Designing a small binder for a Vibrio DsbA/DsbL protein

A binder for this site has a mixed surface to cover. Oily side chains on helices and strands lie among polar and charged ones, and backbone groups offer hydrogen bonds. Whatever covers a polar group has to make up for the water it displaces. The target is the thiol:disulfide interchange protein DsbA/DsbL from the Vibrio harveyi group, possibly just one domain of it, and the binder is a 64-residue miniprotein.

Target sequence: PKQGKQYEVLPVSLQEYDLAPLTEAFALTCGHCRSMEEFVPQIESLTDQSVEKMHVTFNESAQVSAIIFYTAVMQLESTPDKAFMADLFTAVQMGADATAEERQIAVEKAFESRNLISPYHLDEAQQKTLFEYITKAEAITTRGQINSVPAFIVN

Starting binder: GKLPIEFIRIYREDGKYYLSVYVSDDDEEVVLLNPSEQEELKDFFEAYFDDDDDDEVYIPLYIQ

The predicted pose of the binder on its target:
């Protein structure tokens, strides 16, 4: 294996964050991350590992979509299933012609159809918990110098 | 499980796309992706690590 082509060595240990053995770094705004969803089952089969997800925060767009993702994670206490992820990707990636209101409605529908509270209706305690998830994701993204998605972190 | 992982790559051969995971020098696992995944994989391959002479792309992997 060749560093820089086949893998990157983490600049610092991320073990304090208790990431799963195989963790996908992704963003809901990322088209290739959406495509990666079609390959995840095969990667899980080939590695005999569950693929867990962490949302990157390396730009404002990613930070906003991380709020959506971690609102789901916070309530599920796990990575959303494939169908939920598909709905979230669809809502976030509605295209240039969609209004902010249309995107919000799509996000709310994805949560409410599953009896979950959408990001737009979190109470103060939930917002505090969400912020803790976002802070952890920011630490992983910056300390790991993760600048490419989709990517995998092997722990 | 099959850890450690040395690389994850997508390669093409005879017009078909394959996903492979290399766990160690003794053990490489390969799967041919179905037709719907073939089109998605082709688009991914051409955009993600576009190089006109390469028949393979590596999915970025961060290791300890």
């Amino acid at each position: 294996p060749k560093q820089g082509k086949q893998y990157e060595v983490l600049p610092v240990s991320l073990q304090e964050y208790d990431l799963a053995p195989l963790t996908e770094a992704f963003a809901l705004t990322c088209g290739h991350c959406r495509s990666m969803e079609e390959f995840v089952p095969q990667i899980e089969s080939l590695t005999d590992q569950s693929v867990e997800k962490m949302h990157v925060t390396f730009n404002e767009s990613a930070q906003v979509s991380a709020i959506i993702f971690y609102t789901a994670v916070m309530q599920l206490e796990s990575t959303p299933d494939k169908a939920f992820m598909a709905d979230l990707f669809t809502a976030v990636q509605m295209g240039a012609d969609a209004t902010a209101e249309e995107r919000q409605i799509a996000v709310e529908k994805a949560f409410e159809s599953r009896n979950l509270i959408s990001p737009y209706h979190l109470d103060e305690a939930q917002q505090k918990t969400l912020f803790e998830y976002i802070t952890k994701a920011e630490a992983i993204t910056t300390r790991g110098q993760i600048n490419s998605v989709p990517a995998f972190i092997v722990n | 499980g099959k850890l450690p992982i040395e690389f994850i790559r997508i390669y093409r051969e005879d017009g078909k796309y394959y996903l492979s995971v290399y766990v160690s020098d003794d053990d490489e696992e390969v799967v041919l992706l179905n037709p719907s995944e073939q089109e998605e994989l082709k688009d991914f391959f051409e955009a993600y690590f576009d190089d006109d002479d390469d028949d393979e792309v590596y999915i970025p992997l961060y290791i300890q």

Every structure and outcome here comes from computation, and no affinity has been measured. All mutations are in the binder, and each variant is built on the running best and compared with it.

Q: Say we put E29L and Y62H into the binder. Is the prediction a gain, a loss or no real change in binding?

A: A loss. Originally, E29 rests on target L46, while Y62 lies against target E8, L10, I146, A151 and I153 and hydrogen bonds to N147. The variant cannot be placed reliably on the target, so there are no trustworthy new contacts to explain the result.

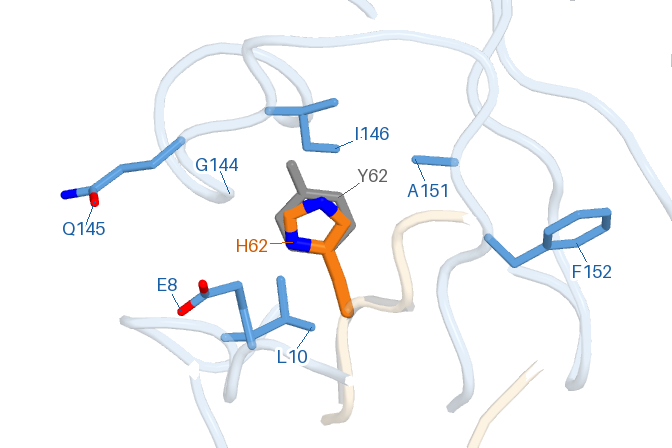
Y62H with target E8, L10, I146 and A151, showing the old side chain in gray, the new one in orange and target residues in blue. Each close-up shows one of several predicted models, with close polar atoms joined by dashes; a bond that most other predictions lack is treated as absent in the text.

Q: After L3K and L33I, does predicted binding go down?

A: Yes, it does. L3 touches target P21 and Q49, and L33 touches target F39 and Q42. Neither replacement keeps a steady contact. Lysine may prefer solvent, and isoleucine's early branch may spoil its reach.

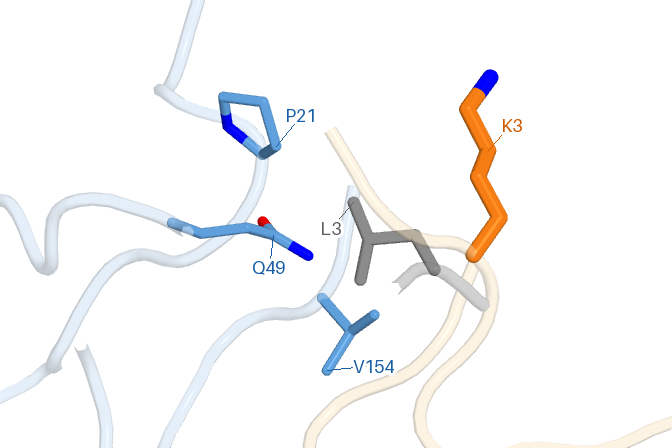
L3K with target P21, Q49 and V154.

Q: Is the E29R variant expected to bind less well than the running best?

A: No, better. Like glutamate, arginine leans on target L46, but it also hydrogen bonds to that residue's backbone. Its tip can donate to a carbonyl, which a carboxylate cannot, and this probably explains the gain. E29R is carried forward.

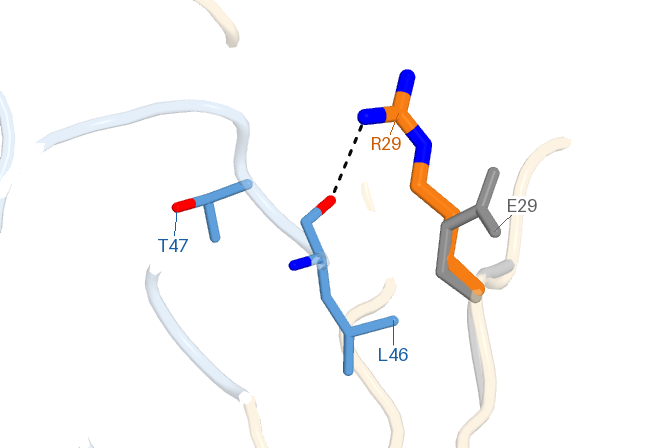
E29R with target L46 and T47.

Q: Is the variant with I5E and L33M modelled as affinity-enhancing, affinity-reducing or neutral?

A: Affinity-reducing. I5 sits against target L22 and T47, and glutamate lets go of both, as a charge beside leucine might. M33 keeps target F39 and adds Q42, so position 5 is the likelier cause, though it is not tested alone.

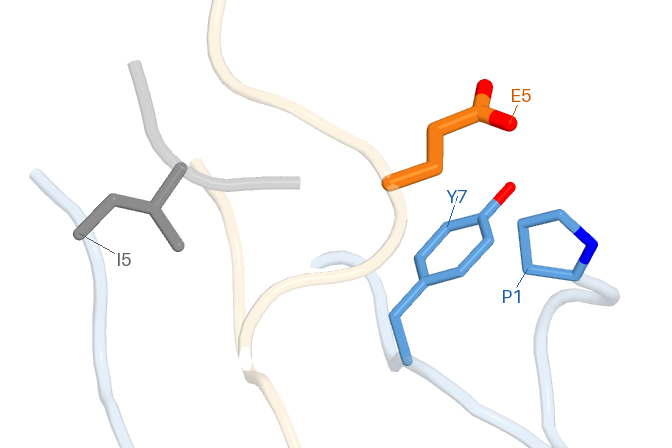
I5E with target P1 and Y7, the old binder laid onto the new pose.

Q: Any predicted binding benefit from F7Y?

A: No benefit, no harm. The phenylalanine rests on target P1, and the tyrosine only grazes it. The added hydroxyl finds no partner, and the running best stays as it is.

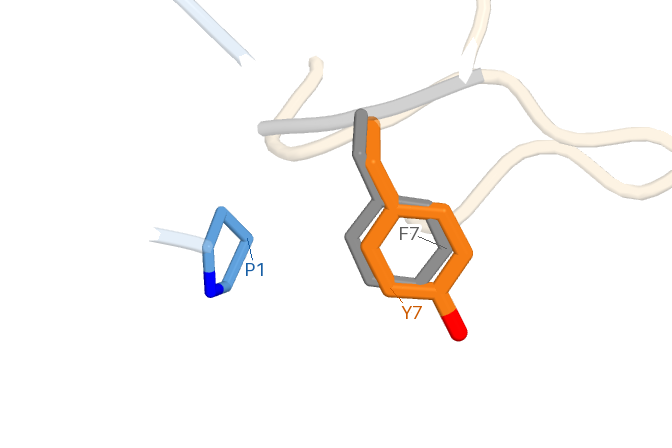
F7Y with target P1.

Q: Suppose we combine K2S with F7Y. Does the model give a gain, a loss or no real change?

A: No real change. K2 only brushes target N155, so little is lost when serine makes no lasting contact. This time the tyrosine sits on target P1 as phenylalanine does. Neither mutation is kept.

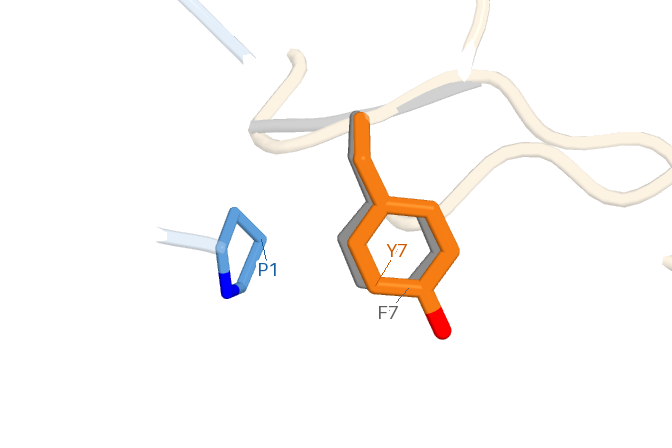
F7Y with target P1.

Q: With L32T, A47Y and Q64N, does computed binding drop?

A: No, it rises. Where alanine hardly reaches target H32, Y47 lies against it and hydrogen bonds to the backbone of target V149. Glutamine 64 skims many residues, whereas the shorter asparagine settles against target L10, L14 and N155, with hydrogen bonds to L14, V154 and N155. T32 comes just within reach of target Q42, and binder P4 gains contact with target P21, Q49 and V154. The credit cannot be divided, and all three mutations are carried forward.

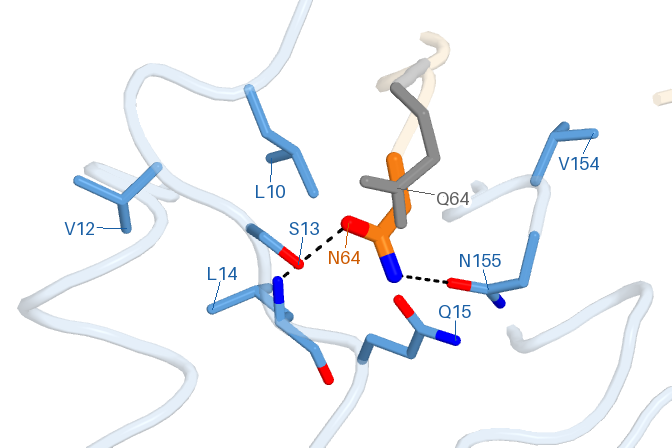
Q64N with target L10, L14, V154 and N155.

Q: Is the variant with Y62R and N64Q predicted to bind less well than the running best?

A: Yes, less well. R62 keeps the backbone pairing with target F152 and V154 but loses tyrosine's contacts with I146 and A151. Q64 gains a hydrogen bond to target S13 but gives up the backbone bond to V154. Either loss could matter.

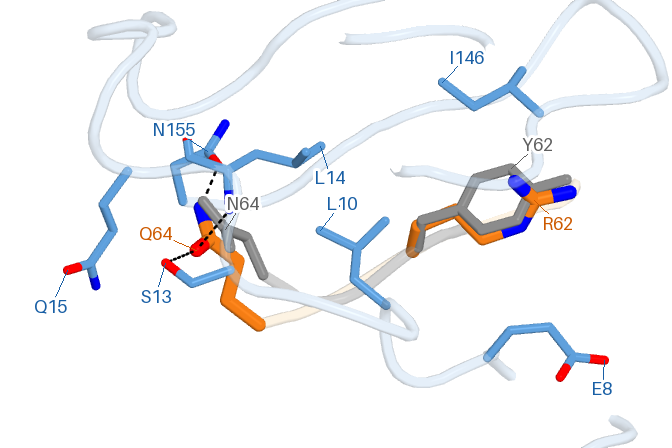
Y62R and N64Q with target E8, L10, S13, L14, I146 and N155.

Q: How does the model class Y58Q with Y62F: affinity-enhancing, affinity-reducing or neutral?

A: Strongly affinity-reducing. Q58 still hydrogen bonds to target Q6 but leaves K5. F62 lacks only a hydroxyl, yet loses target I146 and I153. Binder E6 and F7 also come away from target P1. Both tyrosines change together, so neither can take the blame alone.

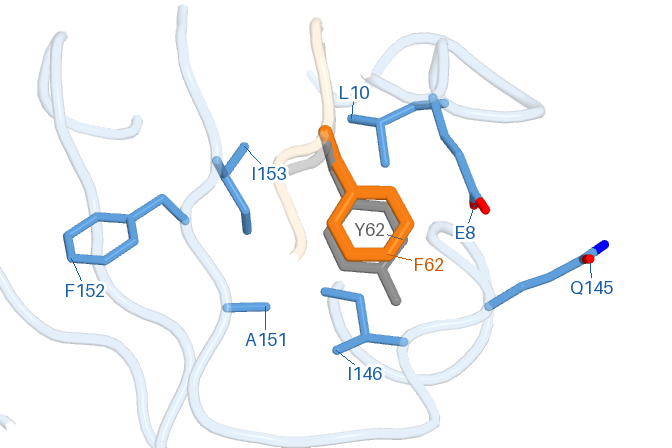
Y62F with target E8, L10, I146, A151 and I153.

Q: Is any binding benefit expected from P4K, I5D, D26E and Y62R?

A: None, the set is a liability. P4's contacts with target P21, Q49 and V154 shrink to lysine grazing V154. D5 abandons target L22, T47 and V154, echoing the earlier glutamate. Position 26 stays clear of the target, while R62 trades target I146 and A151 for hydrogen bonds to the G144 and Q145 backbone. Lost nonpolar contact is a plausible common cause.

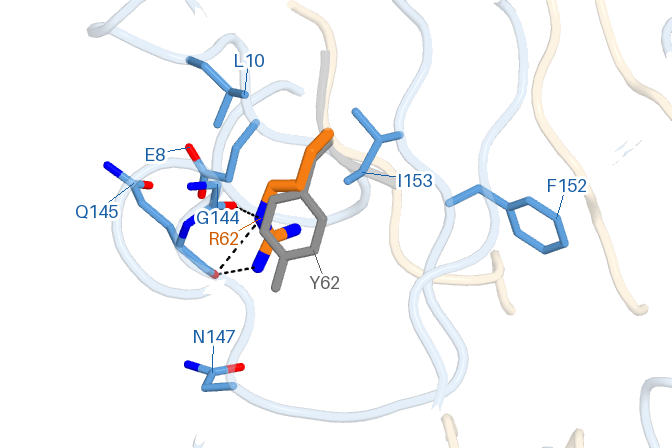
Y62R with target E8, L10, G144, Q145 and I153.

Q: Say we introduce Y47K and I59M. Predicted gain, loss or no real change?

A: Loss. K47 still touches target H32 but lacks tyrosine's hydrogen bond to V149. M59 meets target M36 and F152 just as isoleucine does. The missing bond may matter, though binder P4 also loses its contacts.

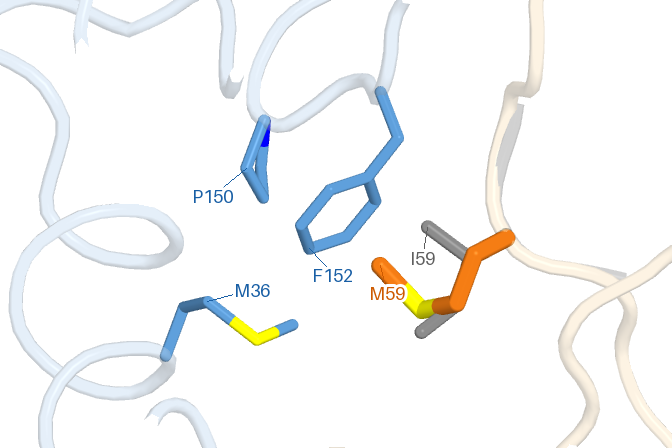
I59M with target M36, P150 and F152.

Q: Does modelled binding fall after L61N?

A: Yes, it falls. The backbone hydrogen bond to target E8 survives, but asparagine loses leucine's contact with target V154, and binder P4 disengages too. A polar amide seems a poor match beside valine.

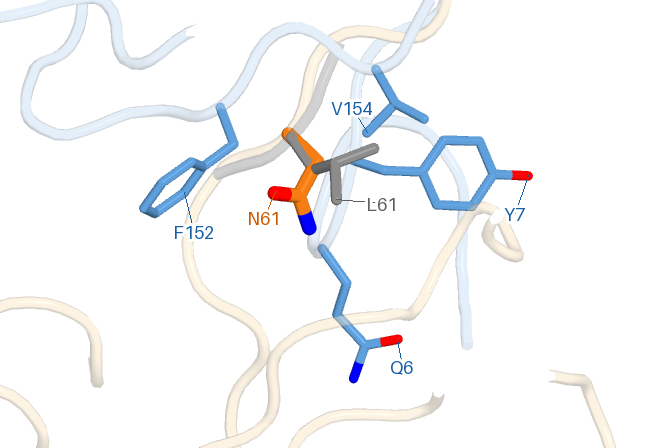
L61N with target Q6, Y7, F152 and V154.

Q: Should we expect the D43L variant to bind less well than the running best?

A: Yes, less well. Aspartate only brushes target H32, and leucine makes no steady contact. Binder P4 again loses its hold, but the local contacts do not really explain the result.

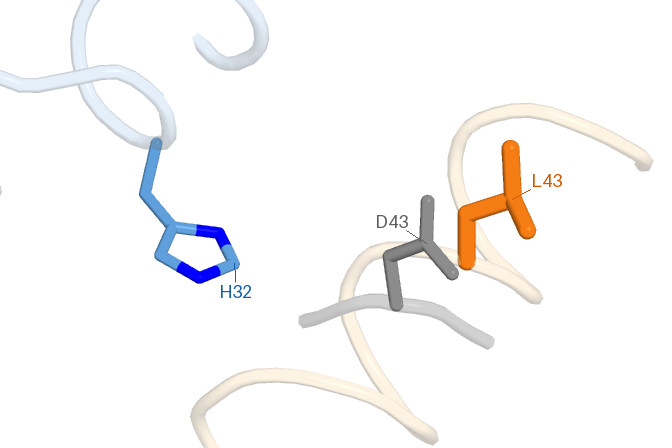
D43L with target H32.

Q: Is Y62R on its own computed to be affinity-enhancing, affinity-reducing or neutral?

A: Affinity-reducing. Arginine keeps the backbone pairing and hydrogen bonds to the backbone of target G144 and Q145, but it loses contact with E8, I146 and A151. The new bonds apparently cannot replace the surface that tyrosine's broad ring covers.

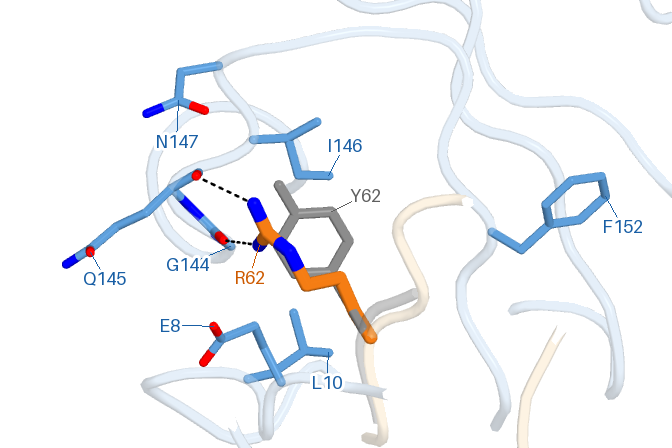
Y62R with target E8, L10, G144, Q145 and I146.

Q: Any modelled benefit from E6R, V31L, L33M and Y58P?

A: No, together they hurt. R6 leaves target P1 and only skims Y7, while P58 loses target K5 and the hydrogen bond to Q6. L31 adds target F39, and M33 keeps it. The contacts point toward positions 6 and 58, and proline may also disturb the binder strand that holds 58.

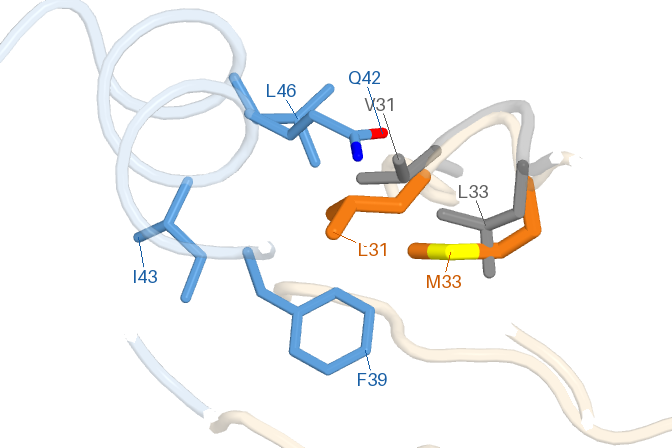
V31L and L33M with target F39, Q42, I43 and L46.

Q: Suppose we make I5V, F7Y, L19M and E40I. Is that a predicted gain, a loss or no real change?

A: A gain. I40 gives up glutamate's hydrogen bond to target S35 and lies against E38 and F39. Replacing an acid near target E38 with an oily group plausibly helps, although no variant isolates it. Positions 7 and 19 keep their partners, and V5 holds its neighbours more loosely than isoleucine does. All four are carried forward.

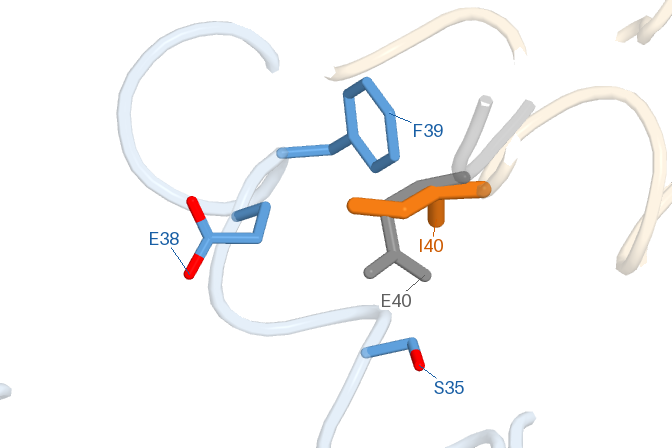
E40I with target S35, E38 and F39.

Q: After E6D, T32I, D43E and I59L, does predicted binding weaken?

A: Yes, it weakens. In the running best, T32's backbone hydrogen bonds to target Q42, and D43 hydrogen bonds to target H32. Both bonds vanish, which may account for the loss. D6 keeps target P1, and L59 keeps target M36 and F152.

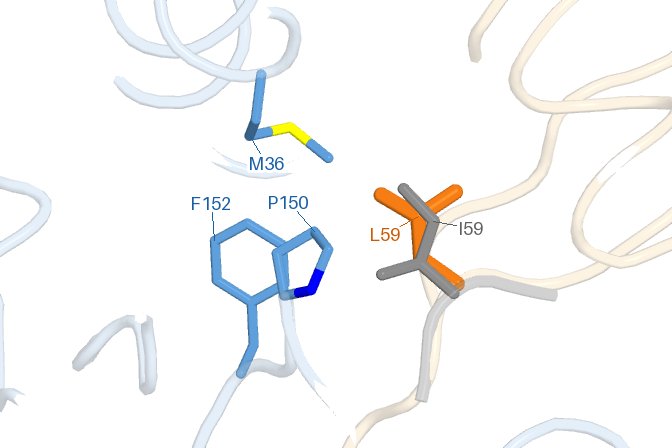
I59L with target M36, P150 and F152.

Q: Is the variant with V31L and F44L modelled to bind less well than the running best?

A: No, it binds better in the model. L31 reaches target F39 while keeping valine's contacts with Q42 and L46. L44 keeps target H32, M36 and F39 but releases S35 and P150, which binder I40 and Y48 respectively pick up. The smaller side chain may let its neighbours settle closer. Both mutations are kept, and their shares of the gain are unknown.

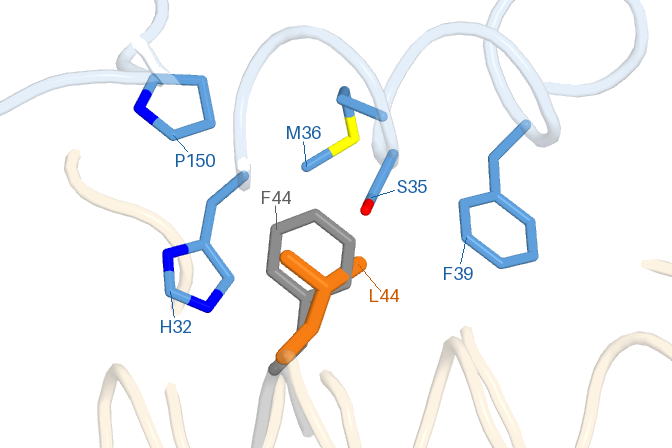
F44L with target H32, S35, M36, F39 and P150.

This last variant is the overall best, with a confidently modelled interface and far better predicted binding than the start. It carries I5V, F7Y, L19M, E29R, V31L, L32T, E40I, F44L, A47Y and Q64N.

Final binder: GKLPVEYIRIYREDGKYYMSVYVSDDDERVLTLNPSEQEILKDLFEYYFDDDDDDEVYIPLYIN

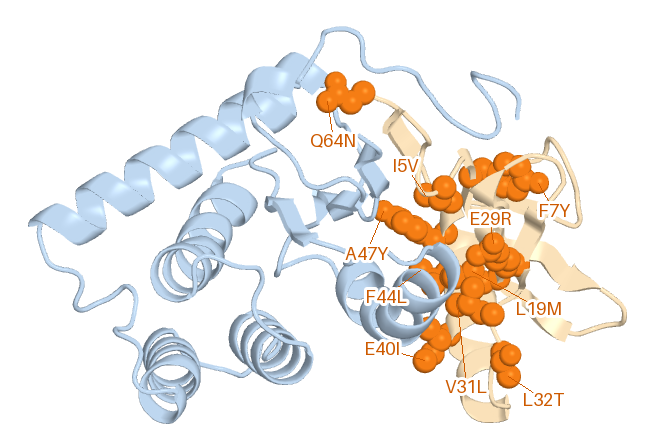
The final complex, with the target in pale blue, the binder in pale orange and side chains that differ from the start as orange spheres.

So what does this target want? The predictions favor backbone pairing from binder positions 60 to 64 with target E8, L10, F152 and V154. Along that stretch they favor leucine at 61 and tyrosine at 62, both backed by single mutations, and more tentatively asparagine at 64.

They also favor nonpolar cover for target M36, F39, I43 and L46, supplied by binder M19, V21, L31, L33, I40, L41, L44 and I59. Around it belong well-placed hydrogen bonding groups: arginine at 29 for the target L46 backbone, aspartate at 43 for H32, and probably tyrosines at 47 and 58 for V149 and Q6. Binder position 7 accepts either phenylalanine or tyrosine.

The predictions discourage a polar amide at binder position 61, leucine at 43 and arginine at 62. On evidence from combined mutations only, they also discourage histidine or phenylalanine at 62 and charged residues at 3 to 5.